Mutational analysis of a nanobody designed against an Actinomycetes protein

The target was a mannitol dehydrogenase C-terminal domain-containing protein from Actinomycetes.

Target sequence: MALLNGSHSLLAYAGTIVGHETVADAIGDERCRSWVEAWWDEACRQLPLPGDELDAYRAALLDRFANPNIRHALAQIAGDGSLKLPVRIVPTLRAEVAAGRTPTGAARVIAAWVLHLRGLGAPVKDVNAERLTPLAEGTLDESVGKVLTFLDADLPGVREAVLAAAQELAASAS

Starting nanobody, numbered sequentially along the chain: QVQLVESGGGLVQAEGSLRLSCLVSGDTSSALAIGWYRQAPGKQREFVARITRRGRIIYADSVRGRFTISKDNSKKTLYLQMGSLQPEDTAVYYCRLAGLTVYWGQGTQVTVSS

All structures were predicted, and every binding outcome was computed from them rather than measured.

The R50T/T101Q mutant was evaluated against the starting design and predicted to be strongly detrimental. Binder Arg50, in CDR2, had hydrogen-bonded to the backbone of target loop residues Gly119 and Gly121, whereas Thr101, in CDR3, had only grazed the target. The mutant could not be docked reliably. Threonine probably lacked the reach to replace arginine, although the two mutations were not separated.

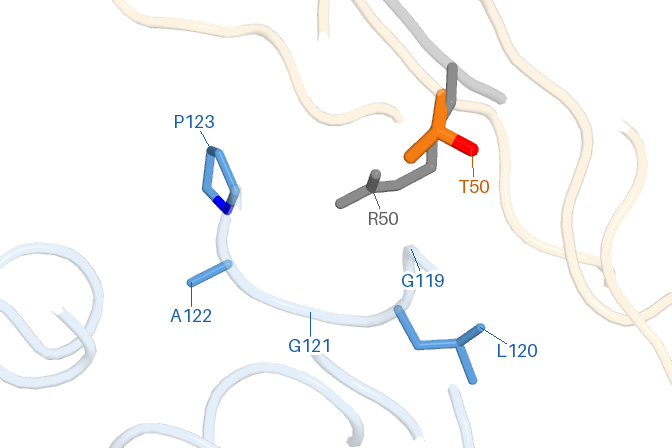
R50T near target residues Gly119 to Pro123, with the old side chain gray, the new one orange and the target blue. Here and below, any dashes link polar atoms that lie close in one sampled model; the text follows the consensus of the predictions, so the two can differ.

R54K with I58A, both in CDR2, strengthened predicted binding, and the pair became the baseline. Lys54 rested against target Ser174, which Arg54 had only brushed, and binder Arg56 also gained contact there. Ala58 retained little of isoleucine's contact with target Pro123, and binder Leu32 lost contact with target Ala170. The smaller side chains may have let CDR2 settle against the target's C-terminal end.

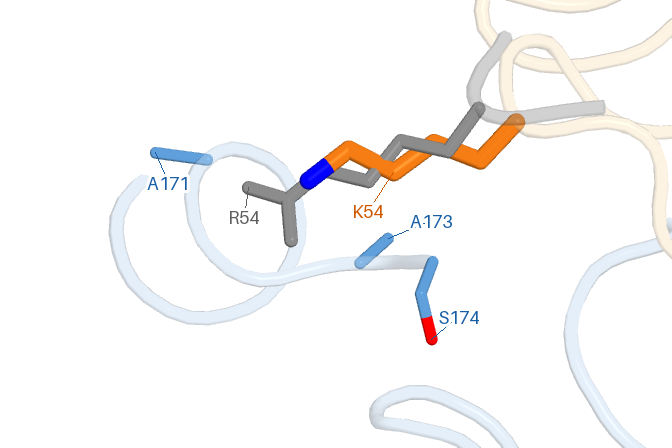
R54K beside target Ala171, Ala173 and Ser174.

Once L100E and V102I were introduced into CDR3, the nanobody became a much tighter binder in the prediction, and both were carried forward. Glu100 kept leucine's main-chain hydrogen bond to target Leu140. Ile102 exchanged valine's main-chain bond to target Gly138 for packing against Arg118 and Glu137, while binder Thr101 gained a hydrogen bond to the Gly138 backbone and contact with Thr139. Isoleucine's extra carbon plausibly suited the aliphatic stems of the charged target residues, but Glu100 may also have contributed.

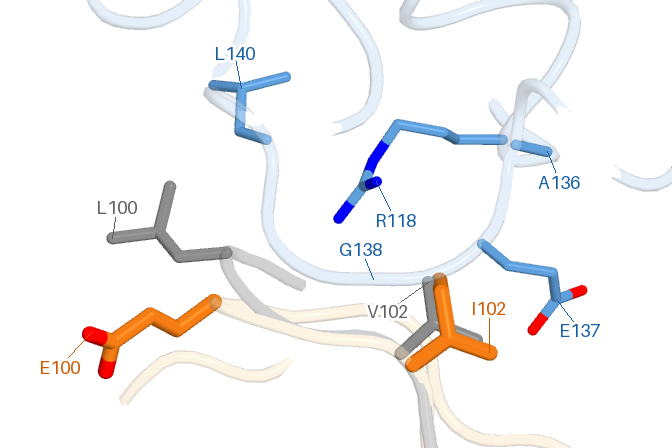
V102I and L100E with target Arg118, Ala136, Glu137, Gly138 and Leu140.

For R50L with R96Y, the computed binding call was much weaker than the baseline. Binder Arg50 had bonded to the backbone of target Gly119 and Gly121, and Arg96, in CDR3, to that of Arg118. No dependable complex emerged without them. Leucine cannot donate side-chain hydrogen bonds, and tyrosine probably could not mimic a flexible, charged arginine.

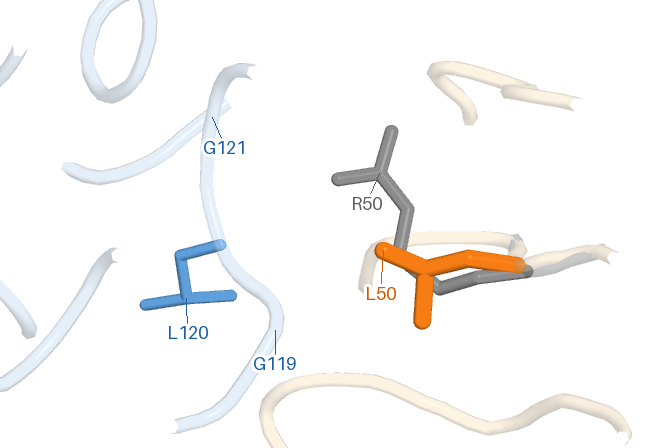
R50L, laid onto the earlier design's pose, near target Gly119, Leu120 and Gly121.

Predicted affinity after G99P and I102V stood far below that of the baseline. Pro99 gained a backbone hydrogen bond to target Arg118 and contact with Leu120, but Val102 lay against Gly138 instead of Arg118 and Glu137. Binder Arg96 traded its bond to the Arg118 backbone for a salt bridge with target Glu137, and Thr101 lost contact with Thr139. The new contacts apparently did not compensate for this rearrangement of CDR3, which either mutation could have caused.

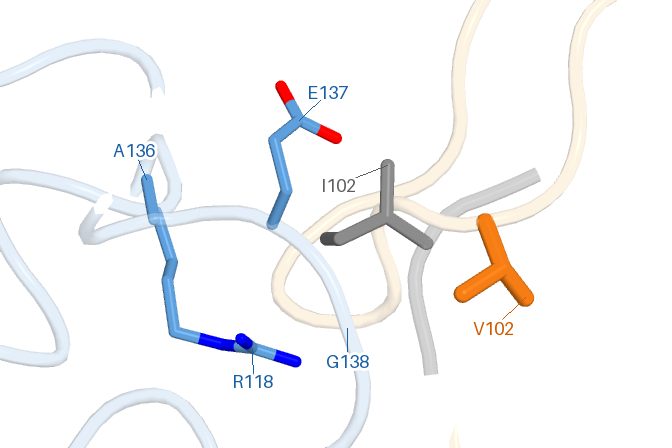
I102V among target Arg118, Ala136, Glu137 and Gly138.

The single CDR3 mutant A98V was predicted to be beneficial and became the baseline. Alanine and valine alike made only glancing contact with target Arg118, so the contacts did not explain the gain. The branched side chain may have steadied the loop.

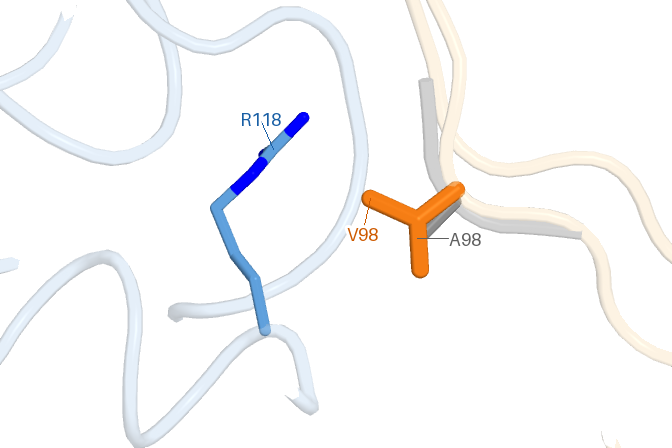
A98V next to target Arg118.

R53P with I102L greatly weakened predicted binding. In CDR2, Arg53 had skimmed target Ala170, Ala171 and Ala173, and proline made no lasting contact. Binder Thr52 lost its hold on target Ser174, and Arg56 its hydrogen bond to Gly19. Leu102 kept contact with target Glu137 but met Ala136 in place of Arg118. Proline may have distorted CDR2, leucine's different branching may have fitted poorly, or both.

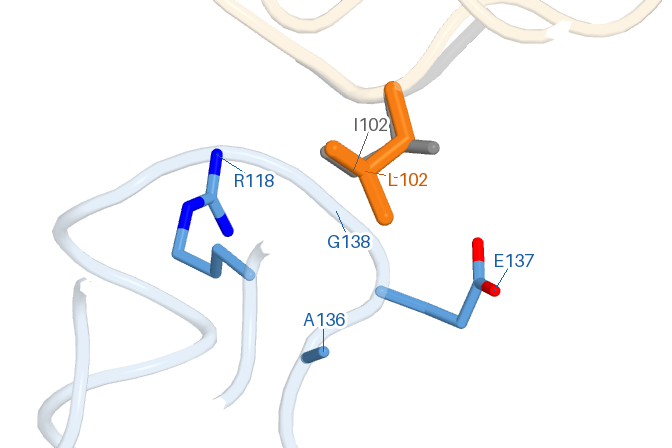
I102L with target Arg118, Ala136, Glu137 and Gly138.

With L32D introduced into CDR1, the nanobody became a weaker binder in the model. Aspartate still lay against target Leu120, as leucine had. Binder Ala58 lost contact with target Pro123, although Val98 and Gly99 engaged Arg118 and framework Gln44 bonded to Glu130. Placing a carboxylate against a hydrophobic side chain probably carried a desolvation cost that these gains did not repay.

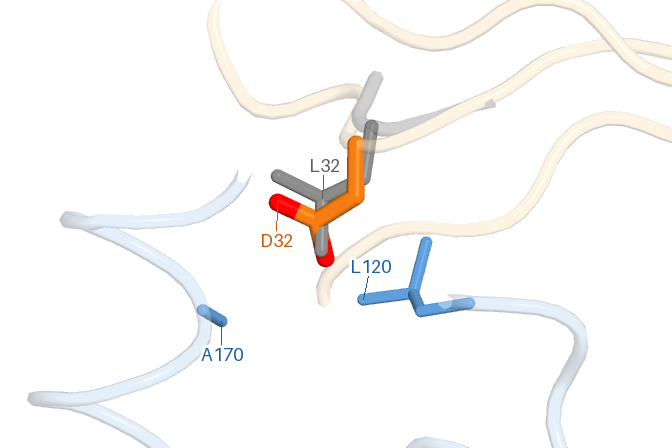
L32D near target Leu120 and Ala170.

The computed call for R53I with Y59L was essentially unchanged, and the baseline was retained. Ile53 gave up arginine's faint contacts near the target's C-terminus, while Leu59, like tyrosine, only grazed target Pro123. Binder Lys54 gained a hydrogen bond to the backbone of target Ala173, and Trp104 lost packing against Glu137. Both mutated CDR2 positions appeared peripheral.

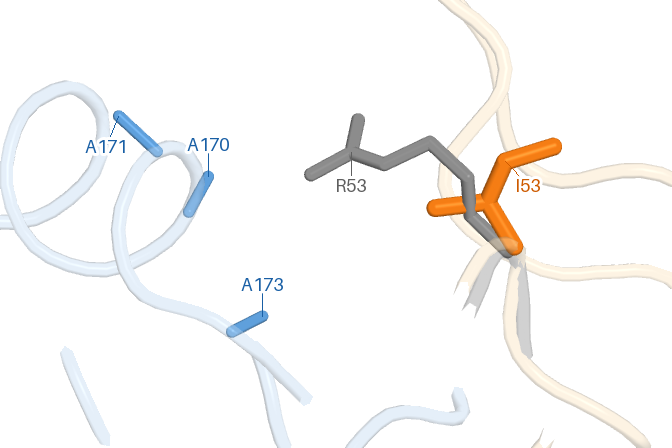
R53I beside target Ala170, Ala171 and Ala173.

Affinity after R50N and R56Y was predicted to fall far below the baseline. Binder Arg56 had hydrogen-bonded to the backbone of target Gly19 and lain against Gly19 and Ser174, while Arg50 held Gly119 and Gly121. The mutant had no trustworthy placement. Asparagine can donate hydrogen bonds but was probably too short, and the simultaneous loss of Arg56 may have added to the effect.

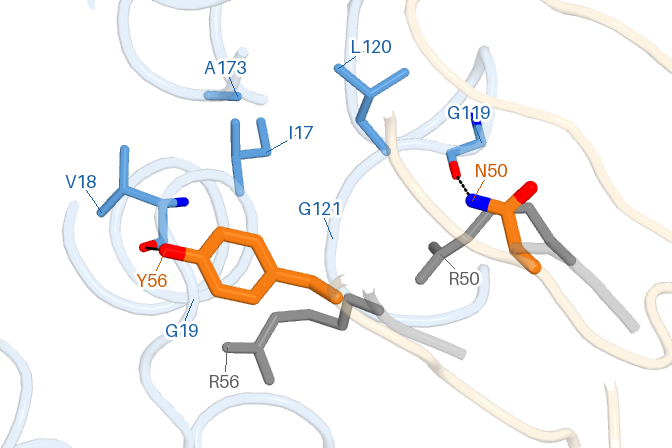
R56Y and R50N with target Ile17, Val18, Gly19, Gly119, Leu120, Gly121 and Ala173.

The R96Q/V98A mutant was judged strongly detrimental to predicted binding, and its docking was uncertain. It replaced the arginine that bonded to the target Arg118 backbone and reversed the earlier gain at position 98. Because designs carrying Ala98 had docked before, the shorter, neutral Gln96 was the likelier cause.

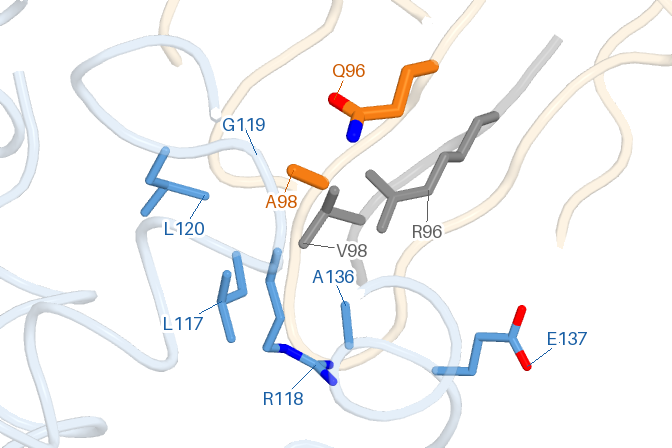
R96Q and V98A near target Leu117 to Leu120, Ala136 and Glu137.

L32F with R56H sharply weakened predicted binding and left no well-defined complex. Binder Leu32 had contacted target Leu120, and Arg56 had spanned Gly19 and Ser174. Phenylalanine may have been too bulky for the first site, or histidine too short for the second.

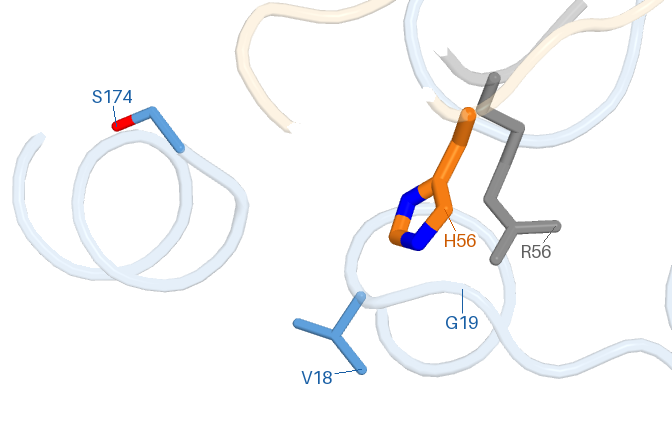
R56H beside target Val18, Gly19 and Ser174.

Once R53F and R96W were introduced, the nanobody was modelled as a far weaker binder with no settled orientation. Arg53 had made only marginal contacts and had tolerated isoleucine. Suspicion therefore fell mainly on Trp96, whose rigid ring was unlikely to reproduce arginine's bond to the target Arg118 backbone.

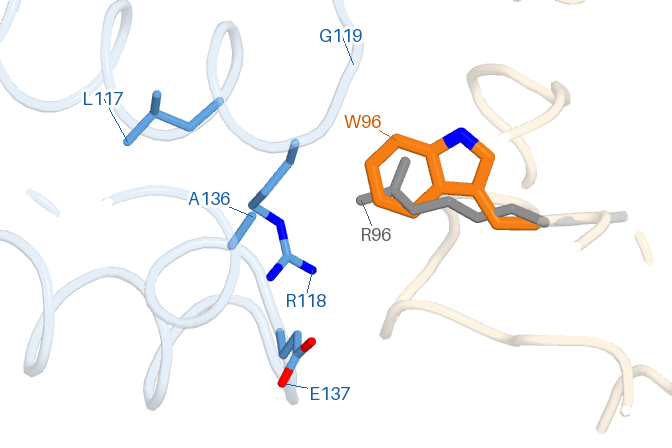
R96W near target Leu117, Arg118, Gly119, Ala136 and Glu137.

For Y59N with R96I, the predicted call was much weaker than the baseline, and docking was again unreliable. Binder Tyr59 had scarcely reached target Pro123 and had tolerated leucine. Ile96 offered no side-chain donor for the target Arg118 backbone, which was the more plausible explanation.

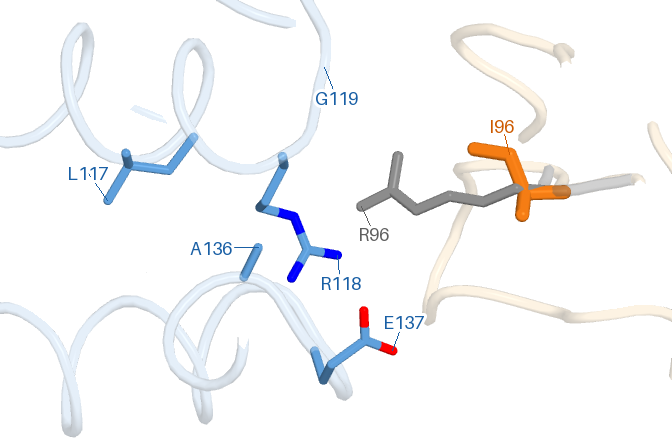
R96I, laid onto the earlier design's pose, near target Leu117, Arg118, Gly119, Ala136 and Glu137.

Computed affinity after L32A and T101S stood far below that of the baseline. Ala32 still touched target Leu120, and Ser101 kept threonine's hydrogen bond to Gly138 and contact with Thr139. Binder Ile102 even gained a main-chain bond to Gly138. The contacts did not account for the loss, although both smaller side chains would be expected to bury less nonpolar surface.

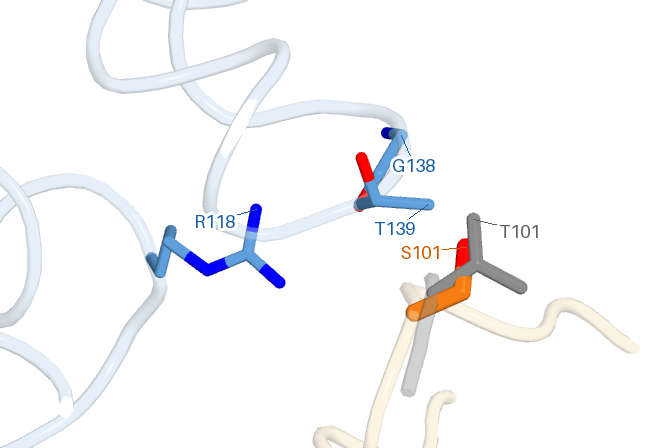
T101S with target Arg118, Gly138 and Thr139.

The best design overall carried R54K, I58A, A98V, L100E and V102I. It had a confidently modelled interface and was predicted to bind far better than the starting nanobody.

Final sequence: QVQLVESGGGLVQAEGSLRLSCLVSGDTSSALAIGWYRQAPGKQREFVARITRKGRIAYADSVRGRFTISKDNSKKTLYLQMGSLQPEDTAVYYCRLVGETIYWGQGTQVTVSS

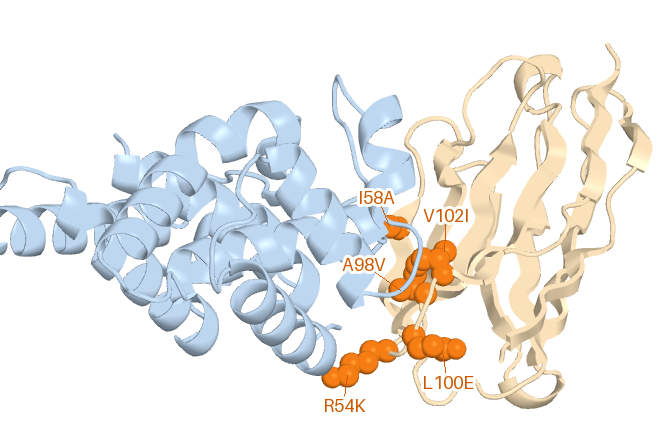
The final complex, with the target pale blue, the binder pale orange and side chains that differ from the start shown as orange spheres.

The predictions favored long, positively charged hydrogen-bond donors directed at the target's backbone: binder Arg50 at Gly119 and Gly121, Arg96 at Arg118, and Arg56 at Gly19. Every mutant lacking one of these arginines lost reliable docking, although each carried two mutations. They also favored medium-sized nonpolar side chains, with Leu32 against target Leu120, Ile102 against Arg118 and Glu137, and valine at position 98. Binder Thr101 engaged target Gly138 and Thr139, while Thr52 and Lys54 met Ser174. Glu100 and Ala58 were favored only as members of pairs. The framework completed the interface, with Gln44 against target Glu130, Phe47 against Pro123, Asp61 in a salt bridge with Lys125, and Trp104 bonded to Glu137.

Binder positions 53 and 59 appeared to allow some variation. The predictions argued against replacing the anchoring arginines or placing a negative charge beside target Leu120. Less certainly, since these came in paired mutations, they disfavored proline at 53 or 99, a change of size at 32 or 101, and valine or leucine in place of Ile102.